# Editing a minibinder against a four helix bundle protein

The target is a four helix bundle protein.

Target sequence: MVNKQSDWEDVYDRRVSNMVRECMVILEGLVPDDKQRSPLRQLMRRTIYNATDGLKSDLVNMGLQRKQEDFKFPT

Starting binder: MSEEEKRAEKTRLIARLMSILERKVRREFVNEIGSELKKTGVKDEEKIKRVIKRMIPVVLDRLLELLIKILFN

This is the structural model for those sequences.
């Protein structure tokens, strides 16, 4: 079975991309100019990663700590 | 441990982590996205607040889905 840290990072990165896409839909009515939306998209991605920095590490550790049937968050 | 106890423990862990994530996501969005929207020329601060309030649950819901998938799958 896969125990590689990169597999969990790939799943997380894809979910962040989905979050950014959905958040930008919310923003588009407030910022209709495409020139202004692209920098906001990039900032949105960075902002989500910054807010969840410890989460990404915790999720990777949980993926590496598959033990028996339980899967617990490290604290 | 019974299956019921395992589910309760996982539910408590998710609740604690989501509480932390809610505060961190809100802080980062208000500070970073709020400031950038003002720089973009959006002058209506109440609209900025409403947009941010709408985006935070989107992020938290996707994070919750991920946590549930990890802990209950």
């Amino acid at each position: 079975m896969v125990n590689k840290q990169s597999d969990w990072e790939d799943v997380y990165d894809r979910r962040v991309s989905n979050m950014v896409r959905e958040c930008m839909v919310i923003l588009e009515g407030l910022v209709p100019d495409d020139k202004q939306r692209s920098p906001l998209r990039q900032l949105m991605r960075r902002t989500i990663y910054n807010a969840t920095d410890g989460l990404k590490s915790d999720l990777v550790n949980m993926g590496l700590q598959r033990k028996q049937e339980d899967f617990k968050f490290p604290t | 441990m019974s299956e019921e106890e395992k589910r309760a423990e996982k539910t408590r862990l998710i609740a604690r982590l989501m509480s932390i994530l809610e505060r961190k996501v809100r802080r980062e969005f208000v500070n970073e996205i709020g400031s950038e929207l003002k720089k973009t020329g959006v002058k209506d601060e109440e609209k900025i607040k409403r947009v941010i309030k709408r985006m935070i649950p989107v992020v938290l819901d996707r994070l919750l889905e991920l946590l549930i998938k990890i802990l209950f799958n």

All structures and binding changes here come from computer predictions, not laboratory measurements.

## Candidate 1

Q: What does R62Q, in the binder's second helix, do to the starting design?

A: It brings a predicted gain and becomes the current lead. R62 lies against target M19 and forms a salt bridge with target E22. Q62 keeps the M19 contact and hydrogen bonds to target R15 instead, while binder K69 no longer sits near that like-charged arginine. A neutral amide can partner either charge, which may suit this mixed patch.

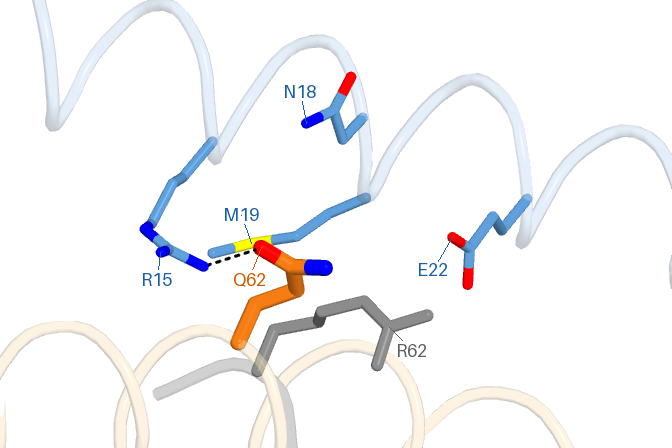
R62Q beside target R15, N18, M19 and E22, with the old side chain gray, the new one orange and target residues blue. Throughout, dashed lines are the polar contacts of just the one model drawn; the description keeps to bonds found in a majority of the models.

## Candidate 2

Q: How does F29E, in the first helix, compare with the current lead?

A: The predicted loss is large, and the edit is dropped. F29 rests on target M44, T47 and I48, whereas the glutamate variant has no reliably modelled binding position. Replacing an aromatic ring with a charge on this mostly hydrophobic surface probably removes an anchor.

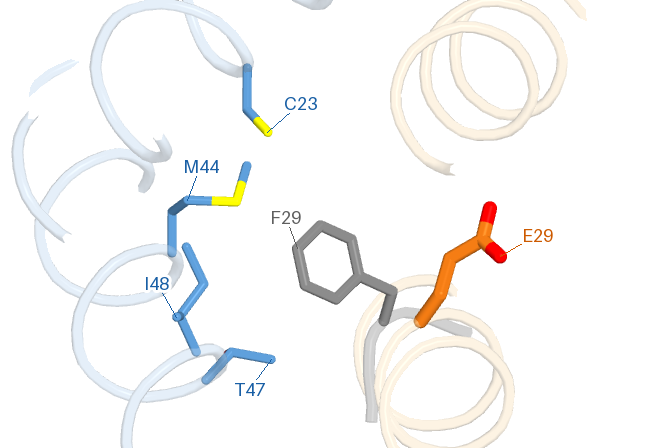
F29E laid onto the earlier design's pose, with target C23, M44, T47 and I48.

## Candidate 3

Q: What follows from pairing V51G and L66F in the second helix?

A: The pair is predicted to be advantageous and joins the current lead. V51 contacts target L27 and L30, while glycine only grazes I26 and L30. L66 meets target Y12, R15 and L59; F66 keeps Y12 and R15 and trades L59 for W8, V11 and L55. Binder L17 also reaches target D58, and binder E28 reaches target N50. The broader ring plausibly outweighs the lost valine packing, but neither edit is tested alone.

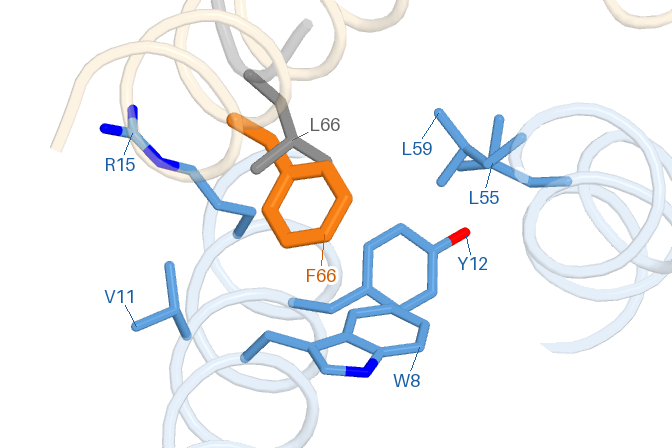
L66F with target W8, V11, Y12, R15, L55 and L59.

## Candidate 4

Q: How do L13Q and T40M, both in the first helix, fare?

A: This is a better predicted binder, and both edits enter the current lead. Q13 touches target M62 just as leucine does. M40 keeps threonine's contact with target Q36 and adds target L40, which binder E36 gives up. Farther away, binder F66, I70 and L71 pick up target L59, L64 and M62, respectively. Methionine's flexible, nonpolar reach may help, though the credit belongs to the pair.

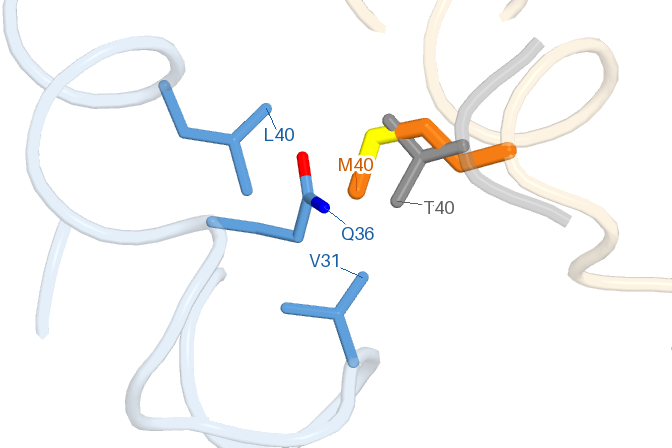
T40M with target V31, Q36 and L40.

## Candidate 5

Q: What happens with K24A in the first helix and K69Q in the second?

A: Predicted binding is about the same, so the current lead stays. A24 still touches target A51 but loses lysine's hydrogen bond to the backbone of target D53. Q69 hydrogen bonds to target R15, where K69 has no persistent contact. The changes may offset each other, or both may matter little.

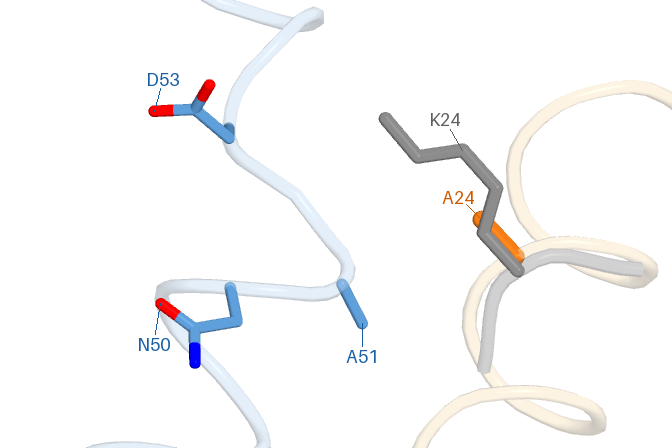
K24A with target N50, A51 and D53.

## Candidate 6

Q: Where do Q62E and E65R, a turn apart in the second helix, leave the design?

A: They are predicted to be tolerated, with no gain, and are not kept. In the current lead, Q62 now hydrogen bonds to target E22, and binder E65 forms a salt bridge with target R15. E62 takes over that bridge and retains target M19, but sits near the like charge of E22. R65 scarcely meets R15. Moving the bridge may simply amount to an even trade.

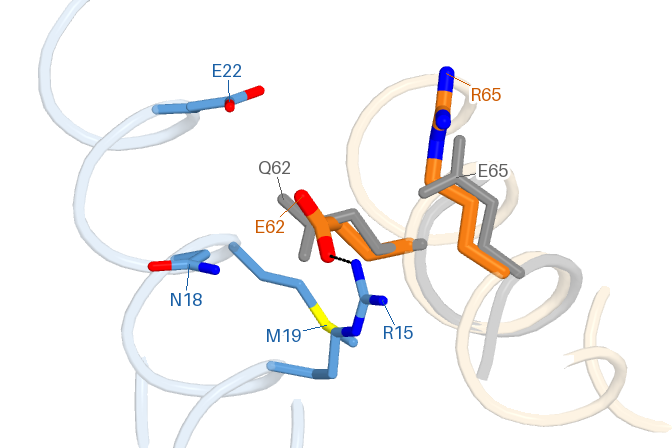
Q62E and E65R with target R15, N18, M19 and E22.

## Candidate 7

Q: What about Q62K on its own?

A: Affinity is expected to stay about level, and glutamine remains. K62 lies along target N18, M19 and E22, turning the hydrogen bond with E22 into a salt bridge. Binder K69 again approaches target R15. That repulsion could cancel a benefit from the bridge, but its return without a net loss also suggests it is not the whole explanation for candidate 1.

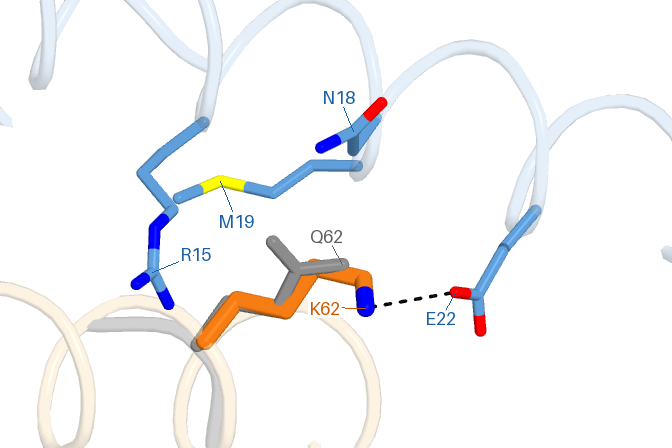
Q62K with target R15, N18, M19 and E22.

## Candidate 8

Q: What is the effect of K24Y in the first helix with V59E in the second?

A: The pair is predicted to be severely damaging and is discarded. No dependable complex emerges, so only the old contacts offer clues. V59 sits against target M19 and I48, a hydrophobic setting likely to resist a carboxylate. Tyrosine might also fit poorly where K24 meets target A51 and D53. Either edit could be responsible.

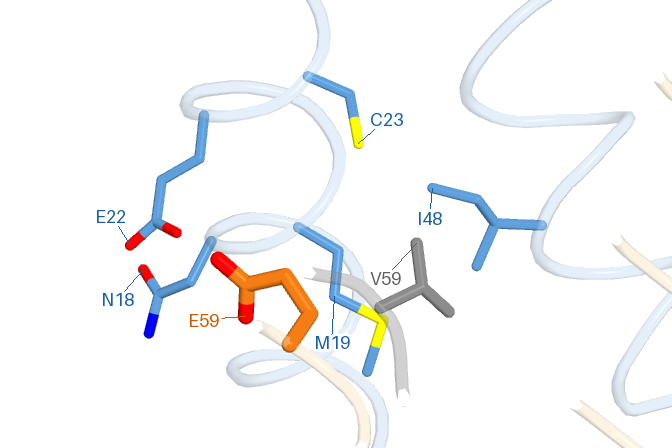
V59E laid onto the earlier design's pose, with target N18, M19, E22, C23 and I48.

## Candidate 9

Q: How does K24Y fare when its partner is F66W?

A: This is a far poorer predicted binder, and the current lead stands. Y24 hardly reaches target A51 and lacks the bond to target D53. W66 touches the same target residues as F66: V11, Y12, R15 and L59. Despite some added second-helix packing, binder Q13, L17 and L21 lose target M62, D58 and T52, respectively. Either larger side chain may be displacing the first helix.

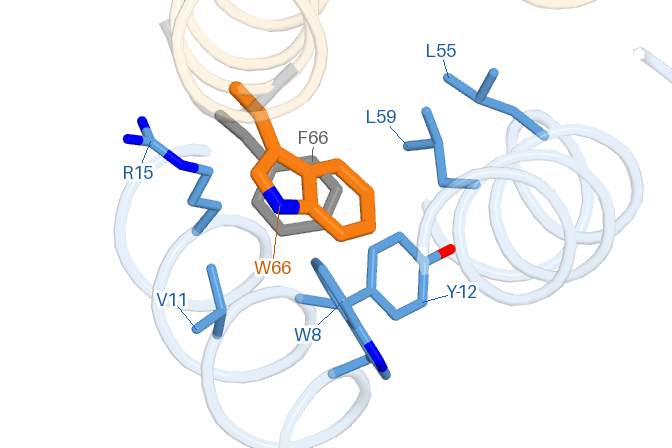
F66W with target W8, V11, Y12, R15, L55 and L59.

## Candidate 10

Q: What comes of L21M and M40W in the first helix?

A: Together they are expected to reduce affinity, so neither is kept. M21 preserves leucine's contact with target T52. W40 keeps target L40 but exchanges Q36 for V31 and K35. Binder L37 gains target L30, while binder L17 loses target M62. A rigid indole may fit less well than methionine, but the contacts do not clearly explain the loss.

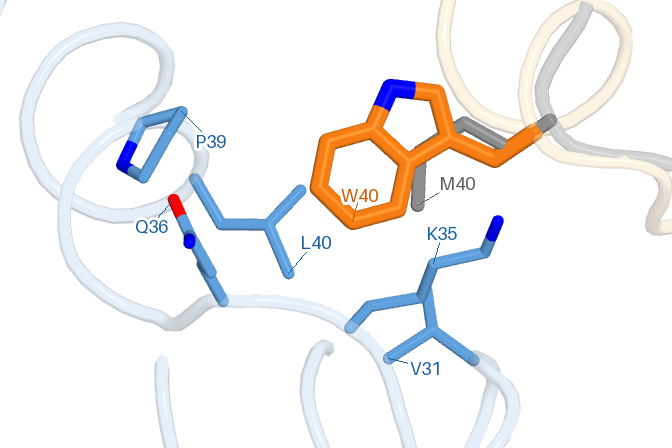
M40W with target V31, K35, Q36, P39 and L40.

## Candidate 11

Q: How does the design respond to K24W and L37Y, both in the first helix?

A: A large predicted loss rules the pair out. In the current lead, K24 meets target A51 and D53, and L37 touches target L27; the variant cannot be placed with confidence. Every candidate with an aromatic residue at binder position 24 has fared very poorly, which suggests crowding, although each carries another edit.

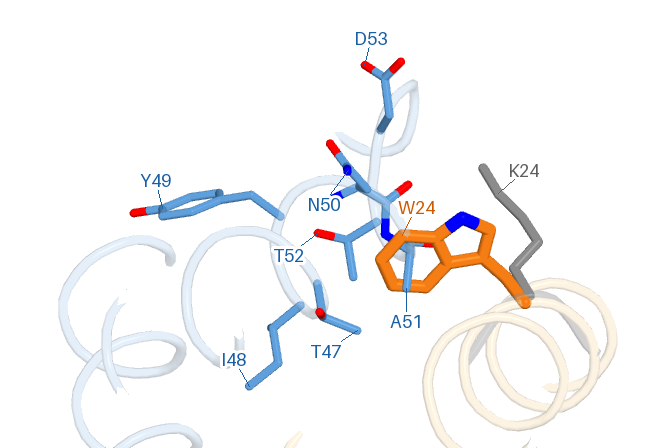
K24W laid onto the earlier design's pose, with target T47 through D53.

## Candidate 12

Q: What do Q62R and L71Y do in the second helix?

A: They are predicted to be damaging and are set aside. R62 keeps target M19 and restores the salt bridge with E22. L71 nestles among target L59, M62 and L64, but tyrosine retains only L64. Binder F29 and V59 also lose target C23 and M19, respectively. Arginine already trails glutamine in candidate 1, so the tyrosine's reduced packing need not be the sole cause.

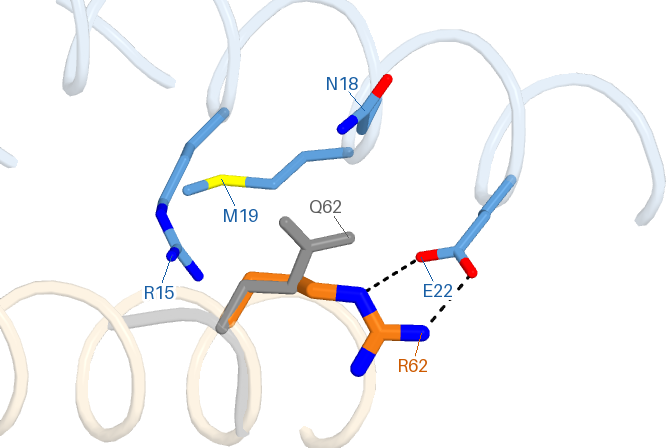
Q62R with target R15, N18, M19 and E22.

## Candidate 13

Q: What results from L17K in the first helix and V42Q in the connecting loop?

A: There is no clear predicted change, and the current lead remains. L17 contacts target L55, D58 and M62; lysine keeps only D58, forming a salt bridge. V42 just brushes target L30 and V31, whereas glutamine hydrogen bonds to the L30 backbone and touches P32. New polar contacts may compensate for lost hydrophobic packing.

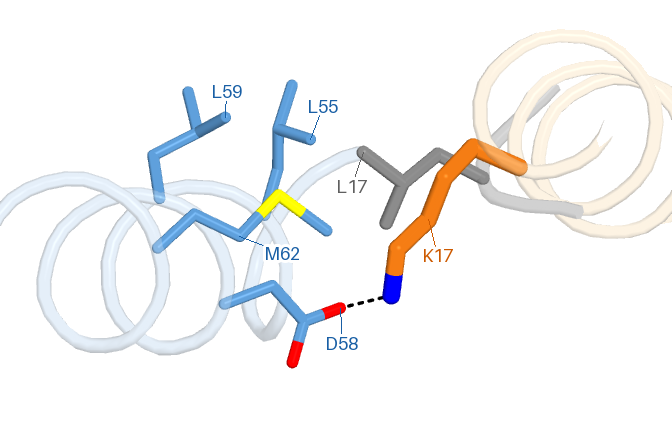
L17K with target L55, D58, L59 and M62.

## Candidate 14

Q: How do I52L and Q62N, both in the second helix, compare?

A: The pair is predicted to be neutral and is not adopted. Neither side chain at binder position 52 makes lasting contact with the target. The shorter N62 keeps target M19, leans on target R15 and moves its hydrogen bond from E22 to R15. Either partner appears to serve an amide here.

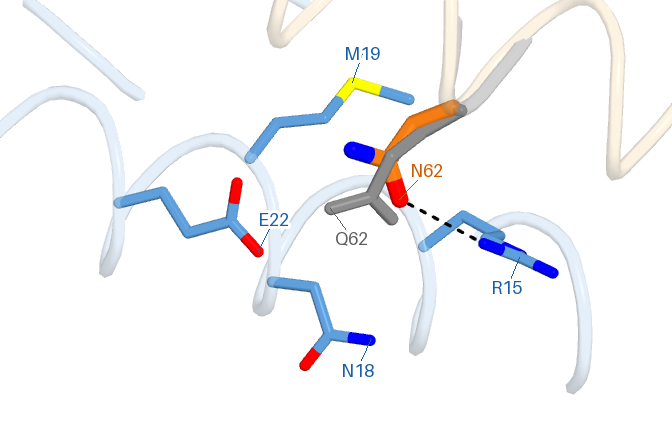
Q62N with target R15, N18, M19 and E22.

## Candidate 15

Q: What does L67R do, near the end of the second helix?

A: It is expected to reduce affinity sharply, so leucine stays. Both side chains touch target L59, but with arginine, binder L71 loses that contact and binder L17 loses target D58 and M62. Binder L63 and I70 gain target L55 and L59, respectively. A long, charged side chain in this hydrophobic patch probably disturbs its neighbours and is costly to shield from water.

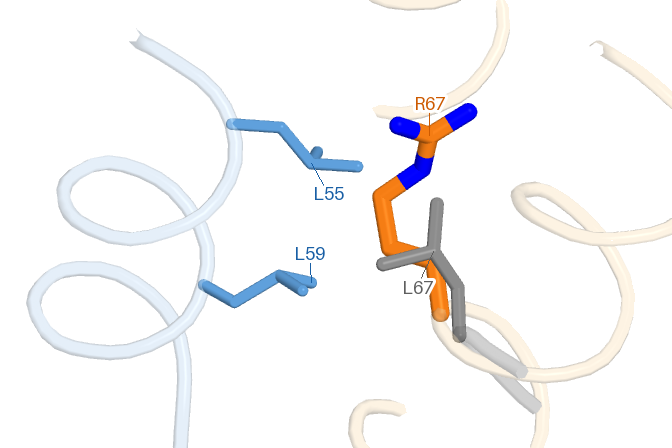
L67R with target L55 and L59.

## Candidate 16

Q: What is the outcome of L37K with M40L in the first helix?

A: Predicted affinity barely moves, and the current lead is retained. L37 touches target L27, while K37 has no stable partner. Binder L40 contacts target V31 in place of methionine's Q36 and L40. Binder I33 loses target M44 and T47, but binder M55 picks up M44, and binder K39 gains a backbone hydrogen bond to target K35. This end of the interface seems able to rearrange.

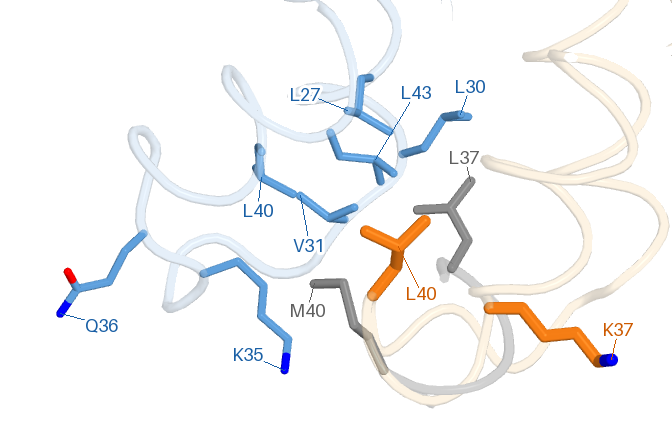
M40L and L37K with target L27, L30, V31, K35, Q36, L40 and L43.

## The final design

The best design is candidate 4, carrying L13Q, T40M, V51G, R62Q and L66F. It is a far better predicted binder than the start, with a confidently modelled interface.

Final sequence: MSEEEKRAEKTRQIARLMSILERKVRREFVNEIGSELKKMGVKDEEKIKRGIKRMIPVVLDQLLEFLIKILFN

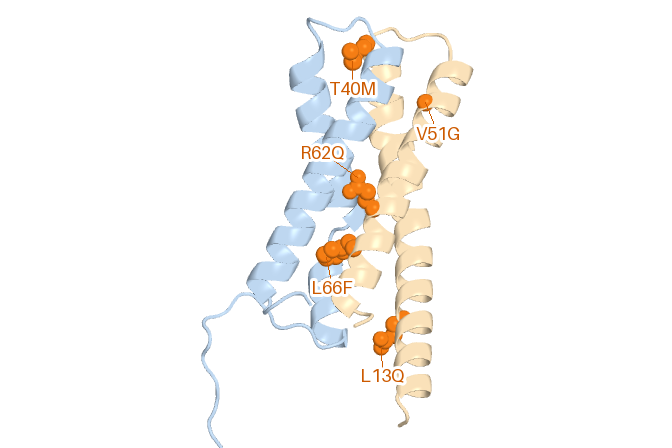
The final complex, with the target pale blue, the binder pale orange and side chains that differ from the start as orange spheres.

## What the target wants

The predictions favor a hydrophobic core across both binder helices. The clearest evidence supports binder F29 against target C23, M44, T47 and I48, and binder L67 against target L59, since a single charged replacement at either is very damaging. Paired edits also point to binder V59 against target M19 and I48, F66 against target V11, Y12, R15 and L59, and L71 against target L59, M62 and L64.

Near target R15 and E22, the predictions favor glutamine over arginine at binder position 62. Lysine does about as well as glutamine, as do asparagine and glutamate in their pairs. Binder position 40 accommodates a flexible or moderately sized nonpolar side chain, and positions 17, 37 and 42 accept polar ones in the combinations tried.

The main things to avoid are charges in the core and, less certainly, aromatic residues at binder position 24 or added bulk at 40, 66 and 71. A new salt bridge or hydrogen bond is no assurance of a predicted gain.